Side-chain swaps in a minibinder against a DUF1232 protein

The target is a DUF1232 domain-containing protein from Alcanivorax.

Target sequence: MNPFRRQSLARAGRILQSVSASRWLATLAGQRSEKLANRLGEGAGQLKLLALMLYDWAAGRYPNLPRTTLLSITGALVYFMMPLDAIPDPILALGLLDDLGVLAKVWQQCQADIVKYQDWKQDKEGETSEQ

Starting minibinder: EDLATEEEEAKIDAVLSEEQREQYRGFEDAMYEAYKDIEDGGDEDPEIQEAMLDAMEDLAEFSNELSPGQKEAVDEYFDLFNERLQAKFEEEQQ

This is the structural model for those sequences.
């Protein structure tokens, strides 16, 4: 695990101790995800989904997320909110930063919980639709 | 810039000390600056983003030091403030 990702997870763990801080992060990450479309392409929608998951959890609307899933999704949000100046120069020089790889790992680790959230959210909106 | 109403401020003033309220206002300022930076030009200022993340971590620590009653009041106040900003940004970015 690269040090930048490790730092993101550590910061996420601290933020998760407060629902107010978590909700703040989720809101900003949701806003920034739309702006990151130039950087992430279709991954911007995935990031928005993770932000919605954290937001609904922090607001108490979806309280049943495992801590490991919360840490993974929140860590990804922190990762993309951290400024690029914080990325160690060797990672940038070697081209080791893989933004879509971070999202892919979150899906790999948390897919069941993400799908369960999507089903819940679609049911609240009166539609179950697969994309 | 403050997005709190007079009623919302009075509610916080009733439960937080002046010192706690001043610290809490610093978190609001960091939040506002982060949203403002995104809204104004789309370029991400690294100093504002780092200050924002630091403020989120500091808010979490601040909340952990509060009594249960203070924490509940802060969460309610902050949630309203956050919803107001989120709604503002949703209107601008659709």
């Amino acid at each position: 695990m690269n040090p930048f990702r490790r730092q993101s997870l550590a910061r996420a763990g601290r933020i998760l101790q407060s629902v107010s801080a978590s909700r703040w992060l989720a809101t900003l990450a949701g806003q920034r995800s739309e702006k990151l479309a130039n950087r992430l392409g279709e991954g911007a929608g995935q990031l928005k989904l993770l932000a919605l998951m954290l937001y609904d959890w922090a607001a108490g609307r979806y309280p049943n997320l495992p801590r490991t899933t919360l840490l993974s999704i929140t860590g990804a949000l922190v990762y993309f909110m951290m400024p690029l100046d914080a990325i160690p120069d060797p990672i940038l020089a070697l081209g080791l930063l893989d933004d879509l790889g971070v999202l892919a790992k979150v899906w790999q680790q948390c897919q069941a919980d993400i799908v369960k959230y999507q089903d819940w959210k679609q049911d609240k909106e009166g539609e179950t639709s697969e994309q | 810039e403050d997005l709190a109403t007079e009623e919302e401020e009075a509610k916080i003033d009733a439960v937080l000390s002046e010192e706690q309220r001043e610290q809490y206002r610093g978190f609001e300022d960091a939040m506002y600056e982060a949203y403002k930076d995104i809204e104004d030009g789309g370029d991400e200022d690294p100093e504002i983003q780092e200050a924002m993340l630091d403020a989120m971590e500091d808010l979490a620590e601040f909340s952990n030091e509060l009594s249960p009653g203070q924490k509940e009041a802060v969460d309610e106040y902050f949630d309203l403030f956050n919803e107001r900003l989120q709604a503002k940004f949703e209107e601008e970015q659709q």

Every structure here, and every gain, loss or tie, is a computational estimate rather than a measurement.

1. Is the E57M/D75T version a better binder than its parent, the best design so far? Prediction: no, it is poorer. On binder helix 3, E57 forms salt bridges with target R11 and R14, which methionine can only lie against. On helix 4, T75 loses the aspartate's hydrogen bond to target S20. Either loss may matter.

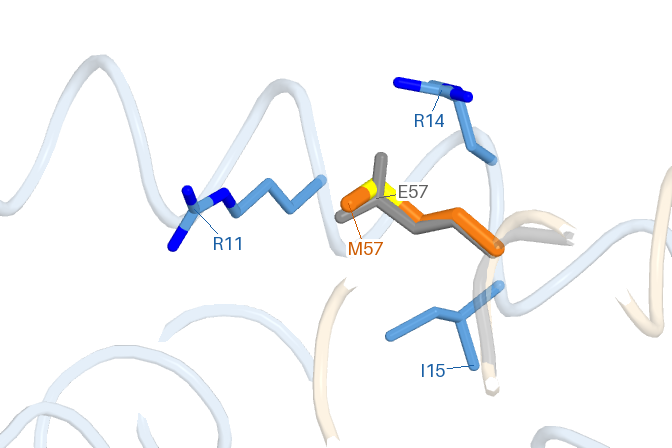
E57M beside target R11, R14 and I15, with the old side chain gray, the new one orange and target residues blue. Only one of the repeated predictions is pictured each time, with dashes for its possible hydrogen bonds; some don't hold up in repeat predictions, and the text doesn't count them.

2. Is Q49L/A55V/A60Q a stronger binder? Prediction: no, it is much weaker. Along helix 3, L49 adds contact with target R32, V55 still meets target W24, and Q60 hydrogen-bonds to target Q17. Binder E57 stops packing against target R14 and I15, so the larger Q60 may be crowding its neighbor.

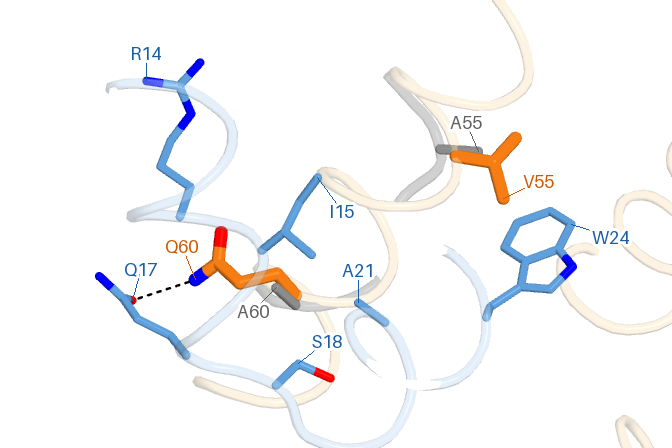
A60Q and A55V with target R14, Q17, S18 and W24.

3. Does E44W/S63L hold the target more tightly? Prediction: seemingly not; its grip loosens greatly. In the binder's loop, tryptophan trades E44's salt bridge with target R32 for packing against R32 and L36. Position 63 only grazes the target before and after. Bulk may be a poor substitute for charge on this basic patch.

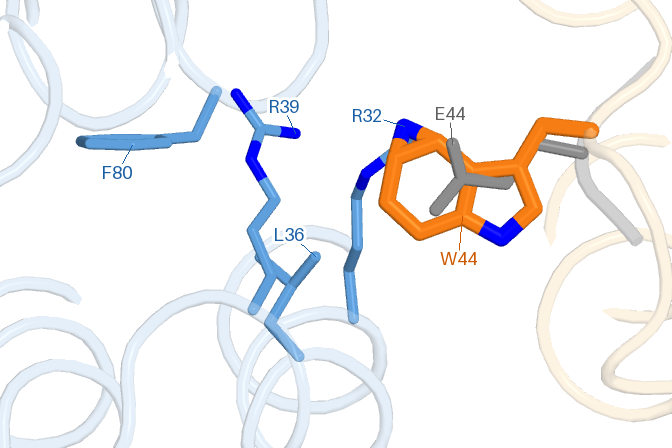
E44W with target R32, L36 and R39.

4. How does E50Q/E57A compare with the parent? Prediction: it probably underperforms. Both swaps remove acids from helix 3. Q50 gives up the salt bridge to target R11, and A57 loses those to R11 and R14, suggesting that these arginines need negative partners.

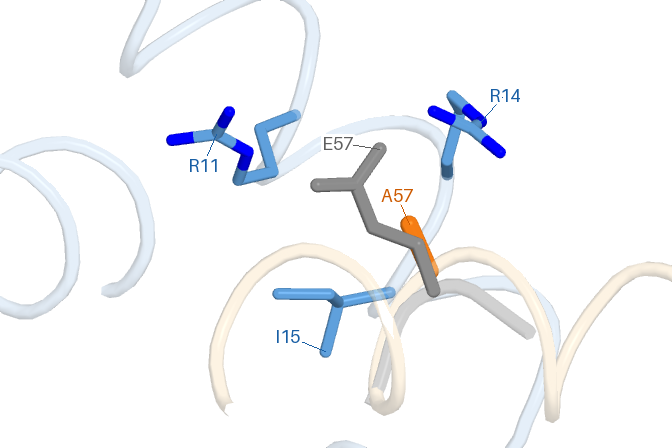
E57A with target R11, R14 and I15.

5. Does E50Y/M52R make a better binder? Prediction: no, a poorer one. Y50 rests on target P83 instead of pairing with R11. Binder M52 sits against target L28 and M81, whereas arginine finds no lasting contact, plausibly because its charge suits that nonpolar surface badly.

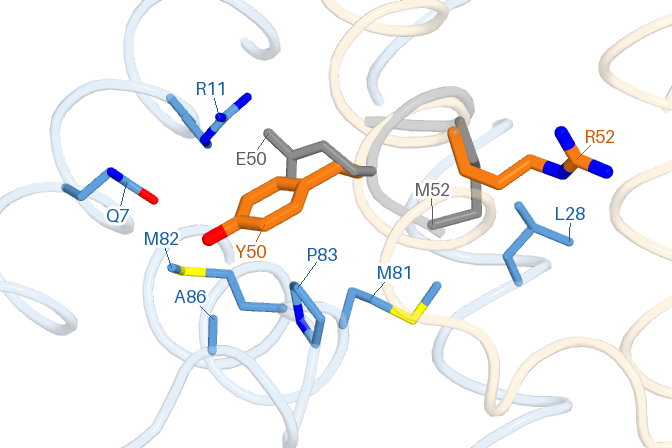
E50Y and M52R with target R11, L28, M81 and P83.

6. Does I38L/A60Y/F78H bind more strongly? Prediction: no, far more weakly. L38, on helix 2, gains contact with target L28 and R32. Y60 hydrogen-bonds to target Q17 while binder N64 loses that bond. H78, on helix 4, bonds to the backbone of target S20 but leaves W24. As in design 2, enlarging A60 accompanies a large drop, though neither design isolates it.

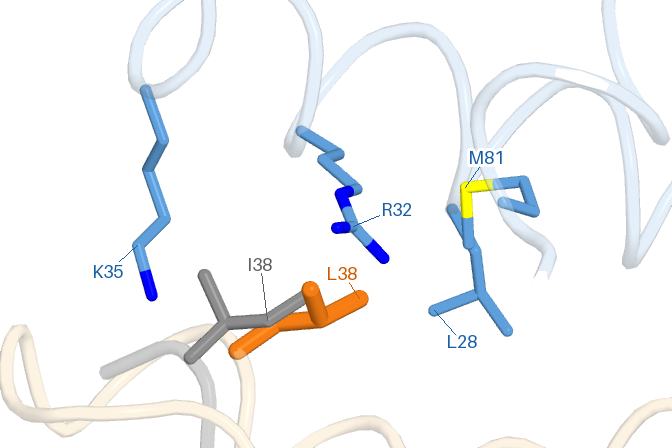
I38L with target L28, R32 and K35.

7. Does D43E/F78Y/Q93H grip more tightly? Prediction: apparently not; its hold loosens. Y78 lies against target S20 and W24 just as phenylalanine does. Loop position 43 has no stable contact either way, and H93 merely brushes target K35. The contacts do not explain the decline.

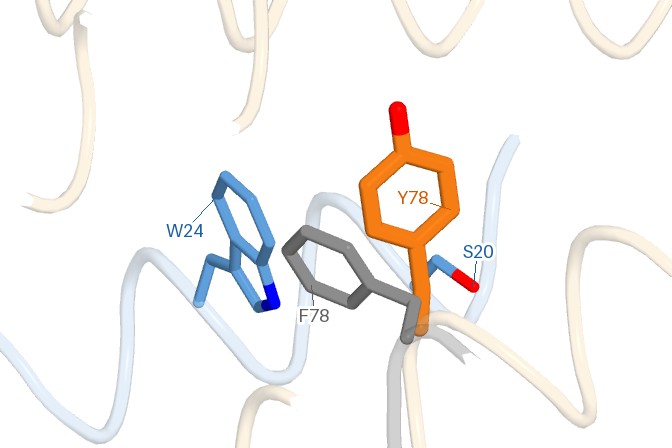
F78Y with target S20 and W24.

8. How does F27V/E57F fare against the parent? Prediction: it probably falls far short. Position 27, on helix 2, hardly reaches target W24 with either side chain. F57 touches target R11 and I15 but cannot form the glutamate's salt bridges, and binder E50 also loses its bridge to R11. Lost charge pairing is again a likely cause.

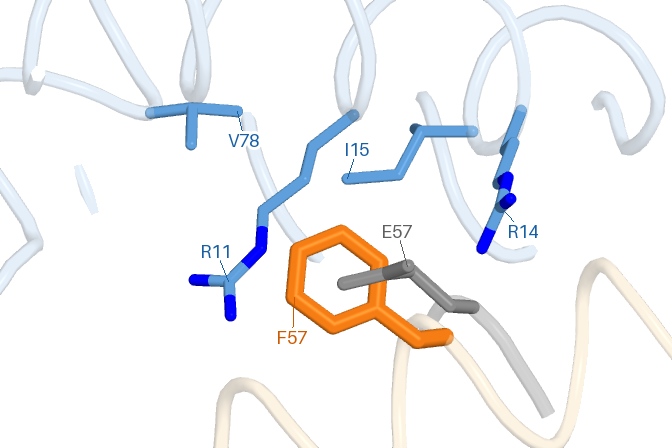
E57F with target R11, R14 and I15.

9. Is the D43Y/M56F/N82V version a better binder? Prediction: no, it is on par, and the parent stays. Y43 reaches target R32 and hydrogen-bonds to the M81 backbone. F56 keeps methionine's contacts with target I15, W24 and L25 and adds L28, while V82 settles on target W24 and T27. Lost packing by binder A55 and E57 may offset these gains.

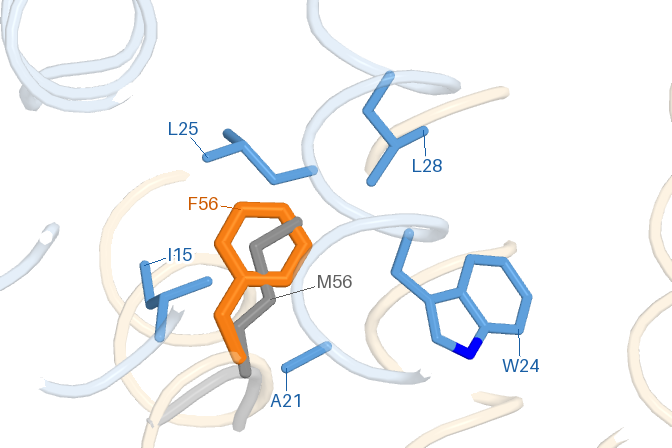
M56F with target I15, W24, L25 and L28.

10. Is F78D/N82I a stronger binder? Prediction: yes, stronger. On helix 4, D78 replaces ring packing with hydrogen bonds to target S20 and W24. Where N82 scarcely touches, I82 lies against target R23, W24 and T27. The swaps may be complementary, one serving polar groups and the other covering nonpolar surface. This design becomes the parent.

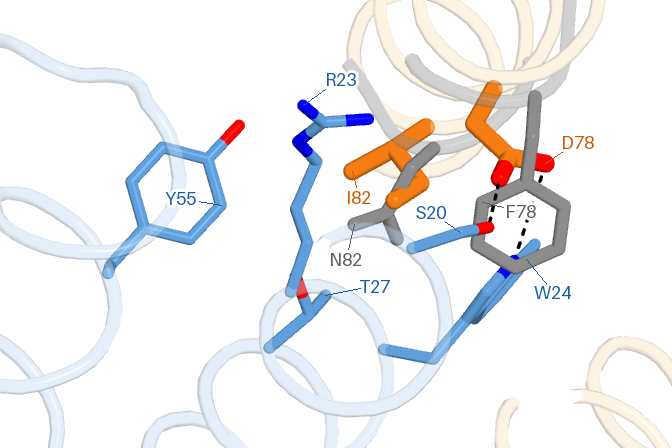
N82I and F78D with target S20, R23, W24 and T27.

11. Does Y35R/E39M/D78F hold on more tightly? Prediction: seemingly not; its grip is much looser. On helix 2, R35 keeps target L28 and Q31 but loses T27, and brings positive charge toward an already basic helix. M39 drops the glutamate's hydrogen bond to target Q31. F78 returns to packing on target S20 and W24, so the reversal's own effect is mixed with the others.

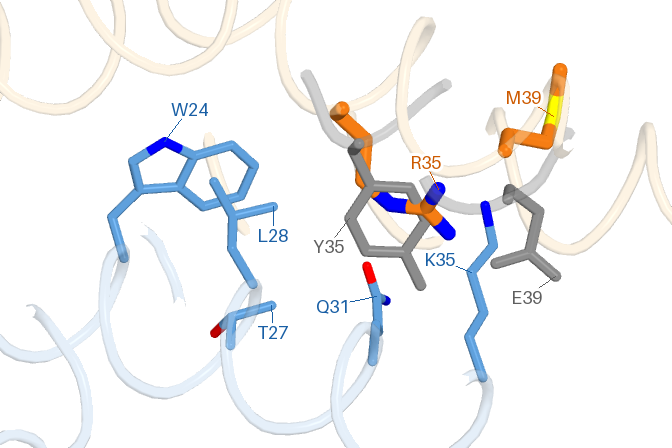
Y35R and E39M with target T27, L28, Q31 and K35.

12. How does M31L/Q86R affect the binder? Prediction: it probably matches the parent, which is retained. L31, on helix 2, keeps target W24 but loses L28. R86, on helix 4, adds a hydrogen bond to target T27 and contact with Y55, while binder E39 loses its bond to target Q31. The changes may roughly cancel.

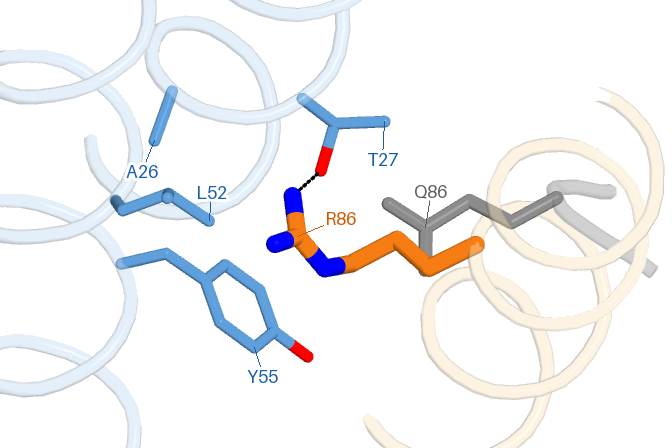
Q86R with target T27 and Y55, the old binder laid onto the new pose.

13. Is M31I/Y35H/M56I a better binder than the parent? Prediction: no, it is poorer. I31 loses target L28, and H35 hydrogen-bonds to target Q31 but leaves T27 and L28. I56 exchanges target L28 for A21. Every swap withdraws from L28, so thinner coverage of that leucine may be the cost.

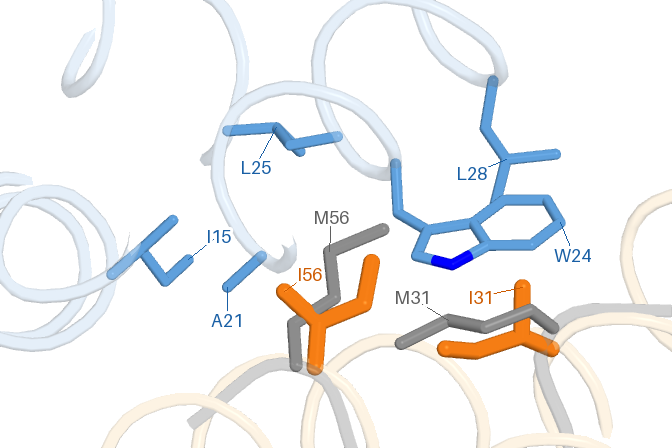
M56I and M31I with target I15, A21, W24, L25 and L28.

14. Is M31E/Y35Q/E39I a stronger binder? Prediction: no, it is far weaker. E31 still touches target W24 and L28, but placing a charge against them is probably costly. Q35 loses tyrosine's contact with target T27, and I39 cannot hydrogen-bond to target Q31.

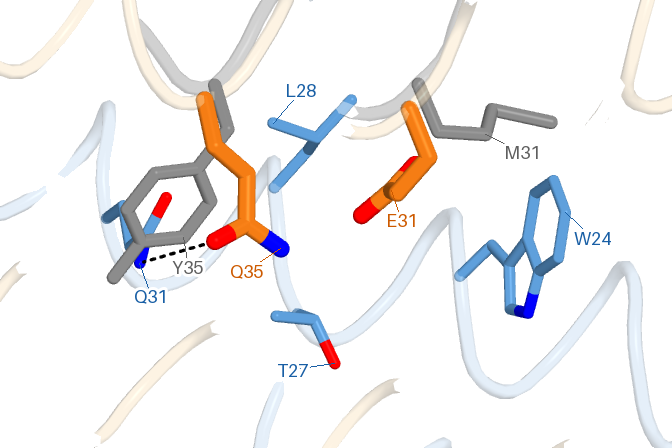
Y35Q and M31E with target W24, T27, L28 and Q31.

15. Does Y35W/M56E/E57D grip the target more tightly? Prediction: seemingly not; it fares far worse. No reliable binding arrangement emerges, so the new contacts are unknown. A plausible culprit is the acid at position 56, where methionine nestles among target I15, W24, L25 and L28, but the bulkier W35 and shorter D57 may contribute.

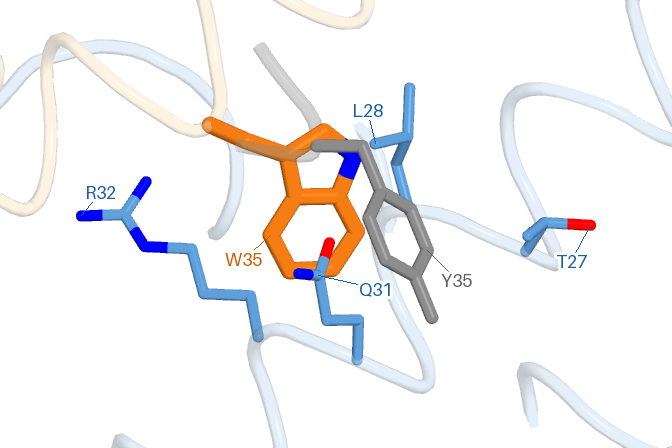
Y35W with target T27, L28, Q31 and R32, the variant laid onto the earlier design's pose.

16. How does M31H/E39Y/L53D compare with the parent? Prediction: it probably underperforms by a wide margin. H31 loses target L28, and Y39 loses the hydrogen bond to target Q31. D53 pairs with target R11 but abandons leucine's packing on M81 and M82. The binder shifts, and its D54 loses R11, so the new salt bridge may merely displace an old one.

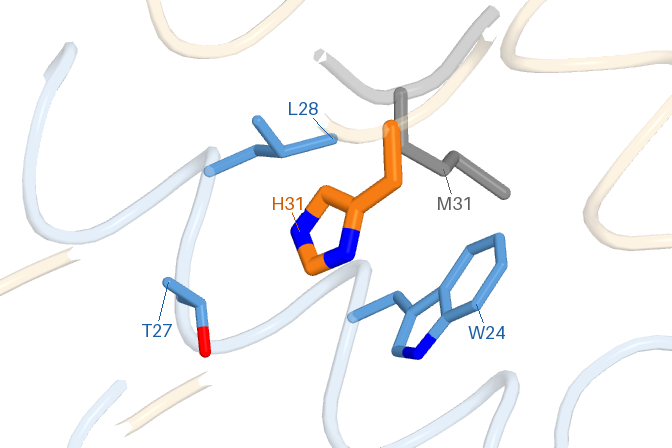
M31H with target W24, T27 and L28.

17. Is the Q49R/M56I/D79Q version a better binder? Prediction: yes, and it replaces the parent. Q49 hardly touches the target, whereas R49 forms a salt bridge with target D85 and a hydrogen bond to the M81 backbone, despite lying near the like-charged R32. Q79 gains packing against target R23 and A59. I56 again exchanges target L28 for A21, but here binder A34 and I38 pick up L28, which may explain the contrast with design 13. No swap can be credited alone.

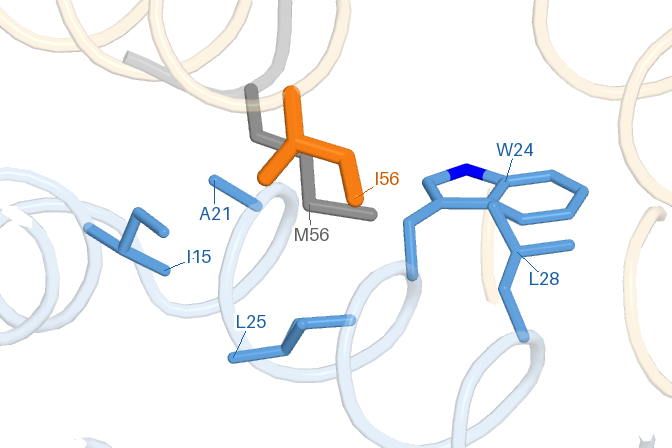
M56I with target I15, A21, W24, L25 and L28.

Design 17 is the best overall. It carries Q49R/M56I/F78D/D79Q/N82I and is predicted to bind far better than the start.

Final minibinder: EDLATEEEEAKIDAVLSEEQREQYRGFEDAMYEAYKDIEDGGDEDPEIREAMLDAIEDLAEFSNELSPGQKEAVDEYDQLFIERLQAKFEEEQQ

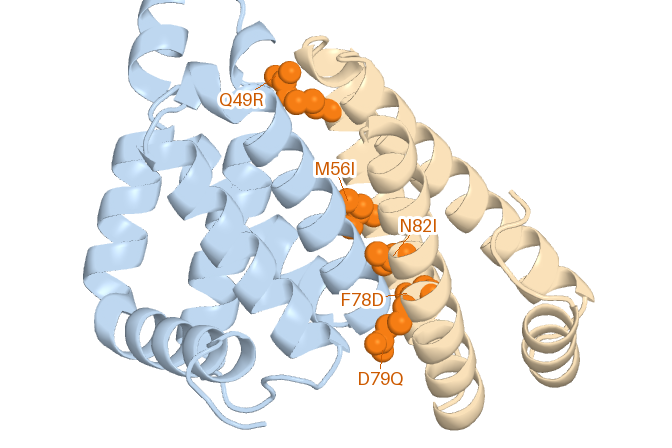
The final complex, with the target pale blue, the binder pale orange and side chains that differ from the start as orange spheres.

The predictions favor a nonpolar center around target W24 and L28, with polar partners around it. Since the swaps come in groups, each preference is an inference. In the center, they favor methionine or leucine at binder position 31, tyrosine at 35, and hydrophobic side chains at 56 and 82. Binder L53 extends this surface to target M81 and M82.

Around the center, the predictions favor acids facing the target's basic residues: binder E50, D54 and E57 at R11, with E57 also reaching R14; E39, D43 and E44 at K35, R32 and R39; and D75 and D78 at R23. Binder R49 supplies the opposite charge for target D85.

They disfavor charges at binder positions 31, 52, 53 and 56, enlarging A60, and replacing Y35, E39, E44, E50 or E57. Added contacts often bring no predicted gain when existing salt bridges or nonpolar packing are lost along the way.